A nanobody against a DUF3019 protein from Psychrosphaera

The surface this nanobody covers is made mostly of β-strands, with hydrophobic side chains lying among polar ones and backbone groups available for hydrogen bonding. It belongs to a DUF3019 domain-containing protein from Psychrosphaera, and the sequence shown may be just one domain. No design here was made or assayed; structures and outcomes alike are computed.

Target: MLFFKMITSFHSFGLIRRILFVFSTLCCVNSYAAEQQTTEDIFFKLKPHKCVSLHEGQQCFTKVKISWQTNIISDYCLYSSQQRPALYCWKNTQQGNIEHELNTNADVQFVLKQSPNIVISESILKVSWVYKKKQKSRLSWRLF

Starting nanobody: EVQLVESGGGLVQAGGSLRLSCVASGINFATNSFAWYRQPPGNERDWVATIRPRGIRYADSVKGRFTVSRDNAKNTLYLQMNSLEPEDTATYYCWDLNNFIWGQGTLVTVSS

Co-folded model of the target and the binder:
Amino acid sequence: MLFFKMITSFHSFGLIRRILFVFSTLCCVNSYAAEQQTTEDIFFKLKPHKCVSLHEGQQCFTKVKISWQTNIISDYCLYSSQQRPALYCWKNTQQGNIEHELNTNADVQFVLKQSPNIVISESILKVSWVYKKKQKSRLSWRLF
Amino acid sequence: EVQLVESGGGLVQAGGSLRLSCVASGINFATNSFAWYRQPPGNERDWVATIRPRGIRYADSVKGRFTVSRDNAKNTLYLQMNSLEPEDTATYYCWDLNNFIWGQGTLVTVSS
Repeated sequence: MLFFKMITSFHSFGLIRRILFVFSTLCCVNSYAAEQQTTEDIFFKLKPHKCVSLHEGQQCFTKVKISWQTNIISDYCLYSSQQRPALYCWKNTQQGNIEHELNTNADVQFVLKQSPNIVISESILKVSWVYKKKQKSRLSWRLF
Repeated sequence: EVQLVESGGGLVQAGGSLRLSCVASGINFATNSFAWYRQPPGNERDWVATIRPRGIRYADSVKGRFTVSRDNAKNTLYLQMNSLEPEDTATYYCWDLNNFIWGQGTLVTVSS
């Protein structure tokens, strides 16, 4: 009876050591395979946020400064709504900056993408004017 | 040849609810990011919400009242609007951030 208890205790102890060893190796493998962070922006800065012209519909010329940082070293490209090609691409980095001159009479969208096509950040350069034309009233009364 | 078509706008009483739809075609919908914008009458277009594959952000003015969702099987983006206020009166637009494509807009009018 005593000898049987020692054998069962020894087998149970051996099983616990095997479980701990398997858990330790699975932790290492799972840590290596499971460490897949979602890419997030730390910041995405567009300066200025507005381009102001004197009269509505007038072209507005400005130089924008764009700076960004993400949590993952990867390949990134910056796009604007004014053109199909990227404005600039950075390889193997998690931050970047650019100065970009533009001319516009409408809002300009900017998007930072992680390659090949994952949007990380966006901002809009808003166009405004000092002298806005009021919407013309086309209301002409007839017999109604 | 990406197209976005909004629908579901209309007249609703203050405190009411409305669900907008944005149907997309010609895109890889599930991996794209989208936004809702609105333009109140006589005002600039304002950001409402952005949905990425892994996250959603809302403007402070709509938090807790509006919910963005997507149905990848139907290539459809939704905006659920609850507790509507007269200040929510606007034309609502969806935007594909990956392609820089806007929908035509759908008008929401909230009456007192």

Numbering runs sequentially along each chain, not by an antibody scheme. At the start, the binder's CDR1 touches target V119, CDR2 reaches target T38, E40, I120 and E122, and CDR3 spreads from target Y79 across Q109 and V111 to E122. Each round makes substitutions in the reference, the best binder so far.

Round 1 is R52H/P53I/R54I, all in CDR2. R52 forms a salt bridge with target E40 and a hydrogen bond to the I120 backbone, P53 has no steady contact, and R54 rests on target T38. Predicted engagement intensifies, and this variant becomes the reference. In a shifted pose, H52 lies along target V119, I120 and S121, hydrogen bonding to the V119 backbone and E122. I53 meets target I118, I54 meets I120, and binder W95 gains target V111. Matching hydrophobic side chains to this strand probably helps, though no single substitution can take the credit.

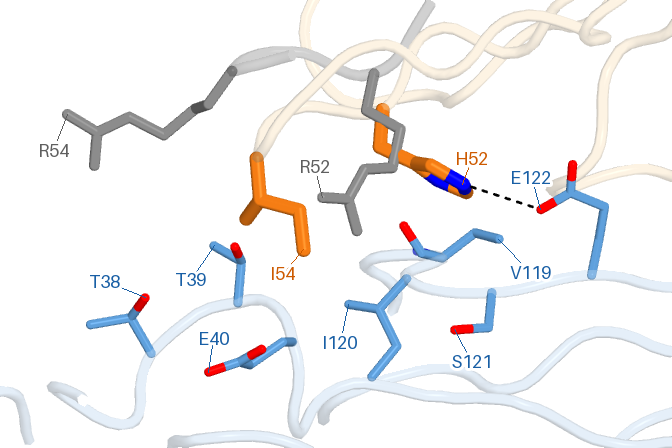
R52H/R54I near target E40 and V119 to E122, with old side chains gray, new ones orange and target residues blue. Throughout, dashed lines are the polar contacts of just the one model drawn; some don't hold up in repeat predictions, and the text doesn't count them.

Round 2 tries H52Q/R57L/F100G. H52 holds the target's V119 to E122 stretch, R57 pairs with target E122, and F100 in CDR3 sits against target Y79, S80, S81, Q109 and V111. The binder is expected to bind far less tightly, and no reliable pose emerges. Two rings and a salt bridge go at once, and any of these losses could matter.

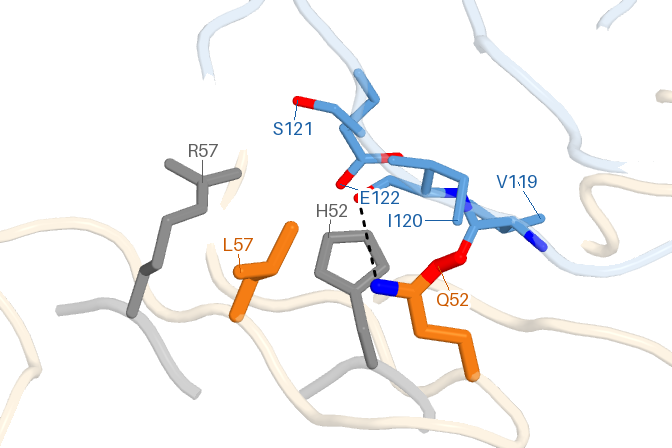
H52Q/R57L beside target V119, I120, S121 and E122.

In round 3, T31G/R57E/F100I replaces a CDR1 threonine that grazes target N117 and I118, the arginine paired with E122, and the phenylalanine on the Y79 patch. Against the reference, the modelled hold is much looser, with no dependable placement. Repulsion between binder E57 and target E122 is a plausible contributor.

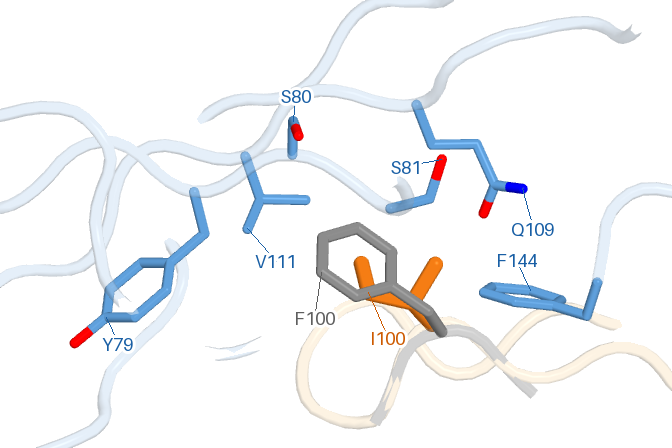
F100I laid onto the reference pose, near target Y79, S81, Q109 and V111.

Round 4 brings H52R/I56T/F100I. H52 bonds to target V119 and E122, I56 has no steady partner, and F100 covers the Y79 patch. Predicted engagement persists about unchanged, so the reference stays. The pose shifts: R52 bonds to the backbone of target V119 and I120, I100 meets target Y79 and R84, T56 remains free, and I53 loses target I118. Rearranged contacts apparently can compensate for losing the phenylalanine.

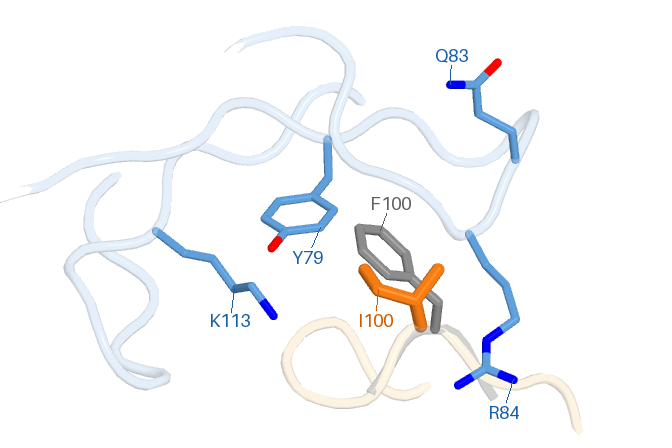
F100I near target Y79, R84 and K113, with the reference binder laid onto the new pose.

Round 5 is S33L/I53M/F100M. S33 in CDR1 touches target V119 and hydrogen bonds to its backbone, I53 contacts target I118, and F100 lies against Y79 and its neighbours. Binding is expected to be less tight. The binder sits differently, with L33 only brushing V119, M53 lacking a steady contact and M100 on target Y79 and K113. Leucine has no hydroxyl to offer the backbone, which may be part of the cost.

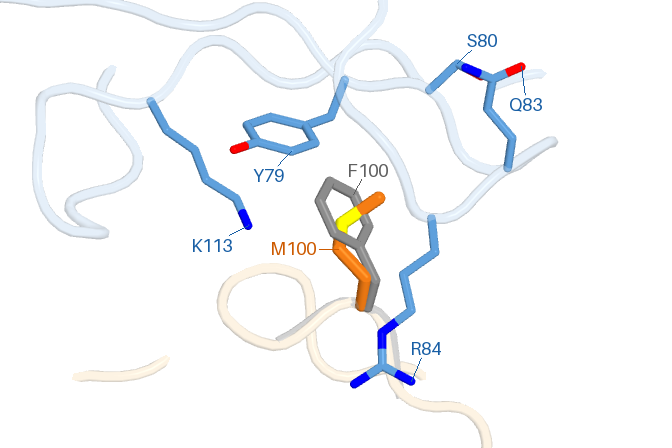
F100M near target Y79 and K113, with the reference binder laid onto the new pose.

Round 6 makes F100M alone, replacing the ring that spans target Y79, S80, S81, Q109 and V111. The computed hold is far looser than the reference's. M100 keeps only S81 and V111, and as the pose shifts, H52 loses its bond to target E122, I53 leaves I118 and W95 leaves V111. The flat, rigid ring seems to steady contacts well beyond its own.

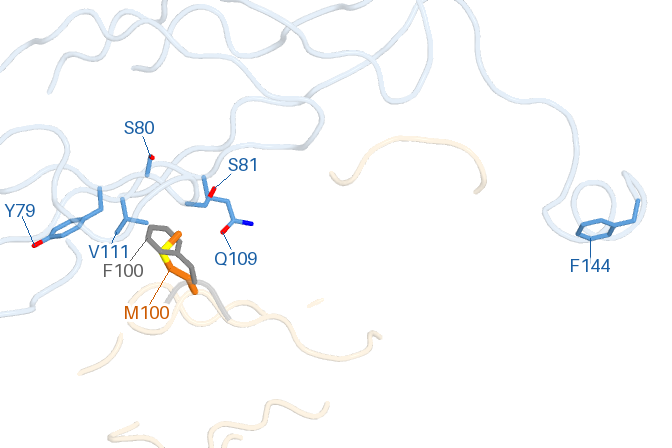
F100M among target Y79, S80, S81, Q109 and V111.

Round 7, F100V, puts a short branched side chain in place of the same ring. Predicted engagement wanes sharply, and the binder finds no convincing position. Valine is hydrophobic but probably too small to span the patch.

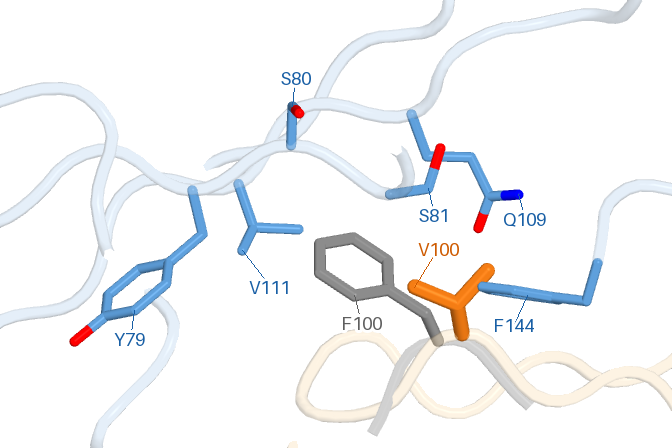
F100V laid onto the reference pose, near target Y79, S81, Q109 and V111.

Round 8 is S33R, at the serine bonded to the target's V119 backbone. The binder is expected to bind much less tightly, with no trustworthy pose. A long, charged side chain likely cannot fit where serine approaches the strand so closely.

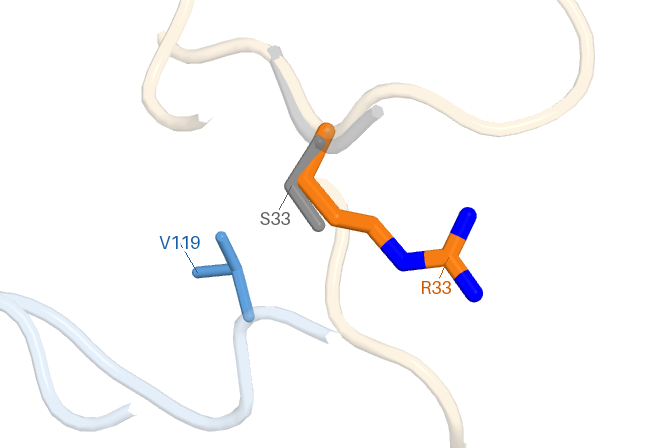
S33R beside target V119.

Round 9 combines H52Y/L97D/F100M. H52 lies along target V119 to E122, L97 in CDR3 touches target V111, V119 and E122, and F100 occupies the Y79 patch. The modelled hold is far looser, and the complex has no settled arrangement. F100M alone could explain this, though an aspartate between two valines and a glutamate also looks unfavorable.

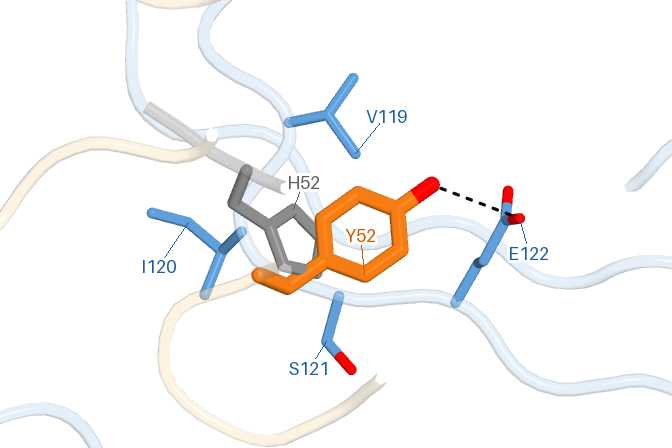
H52Y beside target V119, I120, S121 and E122.

Round 10, S33T/H52V/R57L, changes the serine bonded to target V119, the histidine bonded to V119 and E122, and the arginine paired with E122. Predicted engagement falls steeply, leaving no credible pose. Threonine keeps a hydroxyl, but valine and leucine cannot hydrogen bond through their side chains, so E122 presumably loses two partners.

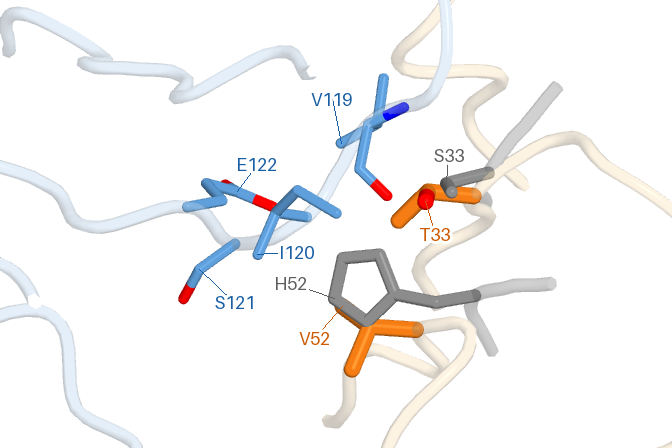
H52V/S33T along target V119 to E122.

Round 11 tries N32L/N98Y/F100K. N32 skims target N117. N98 bonds through its backbone to target K113, bonds to the N117 backbone and touches V119, while F100 rests on the Y79 patch. Far weaker binding is expected, and no placement is reliable. Tyrosine may be too bulky for the asparagine's site, and lysine brings a charge to an uncharged patch.

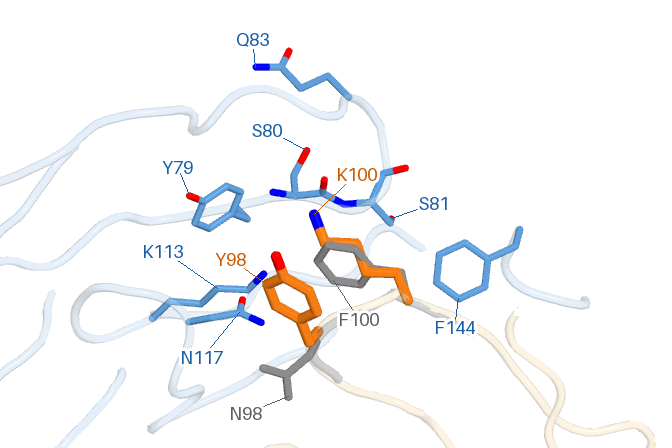
N98Y/F100K laid onto the reference pose, near target Y79, S81, K113 and N117.

In round 12, S33R/N98K/F100E puts charges in place of the serine on target V119, the asparagine on K113 and N117, and the ring beside Y79. The computed hold is much looser, with no well-defined pose. S33R was already costly alone, so this says little about the other two.

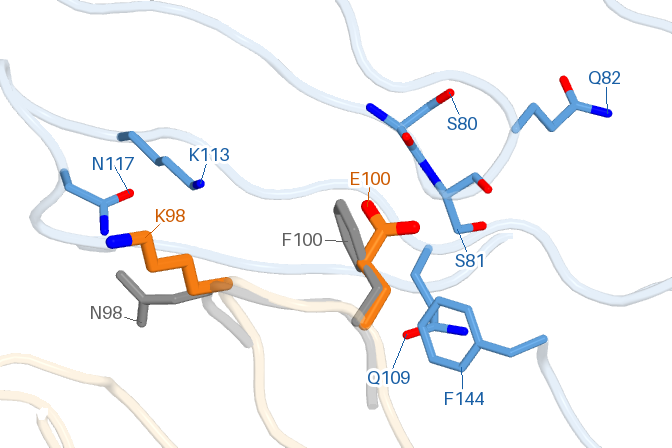
F100E/N98K laid onto the reference pose, near target S81, Q109, K113 and N117.

Round 13 is S33H/H52R/F100L. S33 and H52 both bond to the target's V119 backbone, and F100 covers the Y79 patch. Predicted engagement wanes. In a different pose, H33 touches V119 without the hydrogen bond, R52 forms a salt bridge with target E122, and L100 meets target Y79 and K113. The new salt bridge apparently does not make up for the lost backbone bonds and packing.

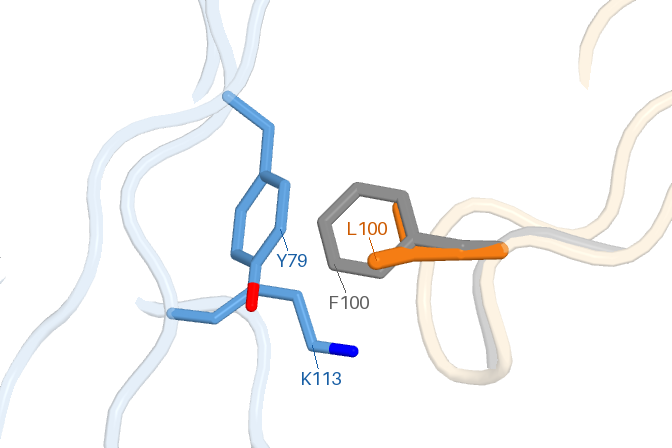
F100L near target Y79 and K113, with the reference binder laid onto the new pose.

Round 14 makes N32T/S33N/F100M, at residues that respectively graze target N117, bond to V119 and lie against Y79. The binder is expected to bind far less tightly and cannot be placed with confidence. F100M may suffice to explain this, leaving the effect of the CDR1 substitutions unclear.

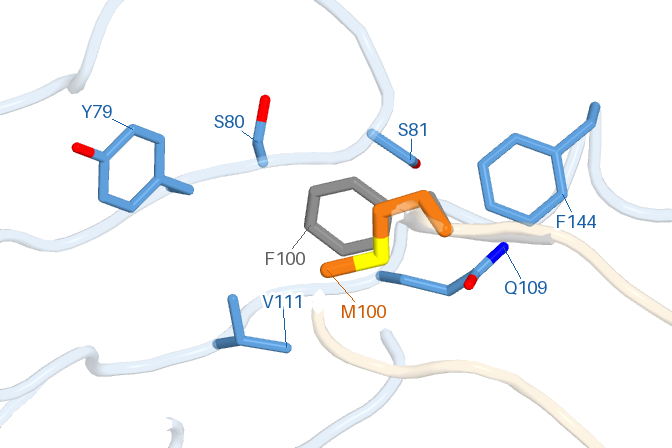
F100M laid onto the reference pose, near target Y79, S81, Q109 and V111.

Round 15, S33T/L97F/F100W, enlarges the serine on target V119, the leucine on V111, V119 and E122, and the ring on the Y79 patch. The modelled hold is far looser. Locally little changes: T33 and F97 keep the old contacts, and W100 loses only Q109. But the pose shifts. Binder Y37 trades target I124 for a hydrogen bond to Q109, D46 loses its salt bridge to target K126, and T50 loses its bond to E122. The added bulk may lever the binder away from these partners.

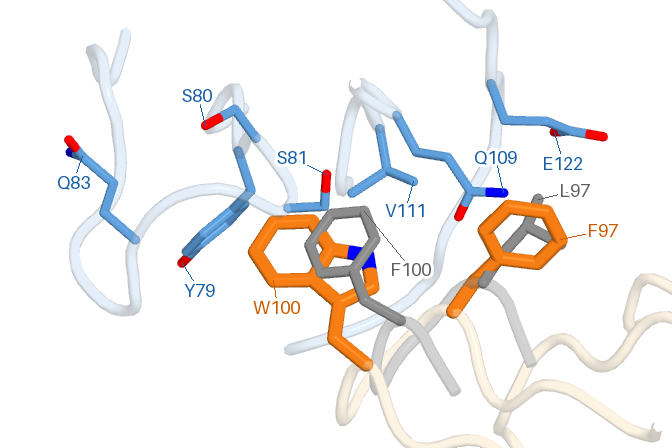
F100W/L97F near target Y79, S81, Q109, V111 and E122.

Round 16 is L97A, trimming the leucine that touches target V111, V119 and E122. Predicted engagement intensifies, and the variant becomes the reference. A97 touches only V119. Framework E44 gains contact with target K126, while binder Y37 leaves target I124 and W102 leaves Q109. The contacts alone do not explain the gain, though a smaller side chain may let the binder settle more comfortably.

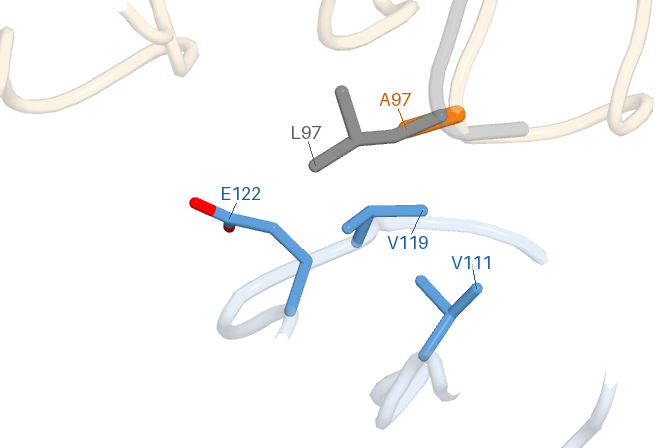
L97A beside target V111, V119 and E122.

The best design overall is R52H/P53I/R54I/L97A, predicted to bind far better than the start, with a confidently modelled interface.

Final nanobody: EVQLVESGGGLVQAGGSLRLSCVASGINFATNSFAWYRQPPGNERDWVATIHIIGIRYADSVKGRFTVSRDNAKNTLYLQMNSLEPEDTATYYCWDANNFIWGQGTLVTVSS

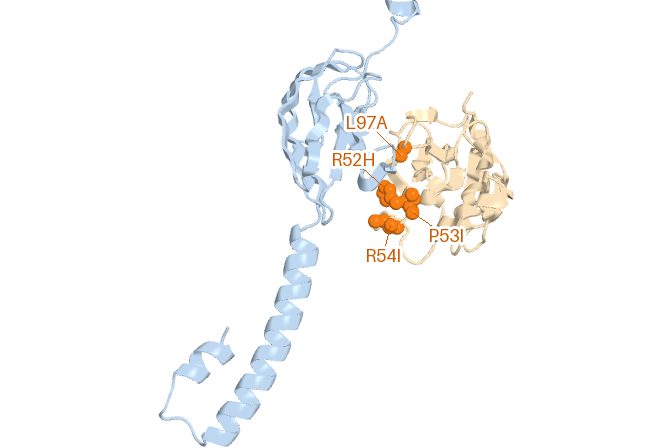
The final complex, target pale blue and binder pale orange, with side chains that differ from the start as orange spheres.

The predictions favor a binder that follows the target's strand from I118 to E122. That means a small serine at binder position 33 and a histidine at 52 bonding to the V119 backbone, an isoleucine at 53 against I118, and T50, H52 and R57 as polar partners for E122. The case for the CDR2 residues is less certain, since none was changed alone.

In CDR3 they favor phenylalanine at 100 across target Y79, S80, S81, Q109 and V111, with W95 alongside, a small alanine at 97, and N98 retained for its bonds to target K113 and N117. In the framework, acidic E44 and D46 and the backbone of R45 meet target K126.

The clearest substitutions to avoid are arginine at 33 and methionine or valine at 100, each predicted to be very costly alone; isoleucine at 100 broke even only with other substitutions and a shifted pose. Added bulk or charge at 97 and removal of the positive charge at 57 also look unfavorable, though these were tried only in combination.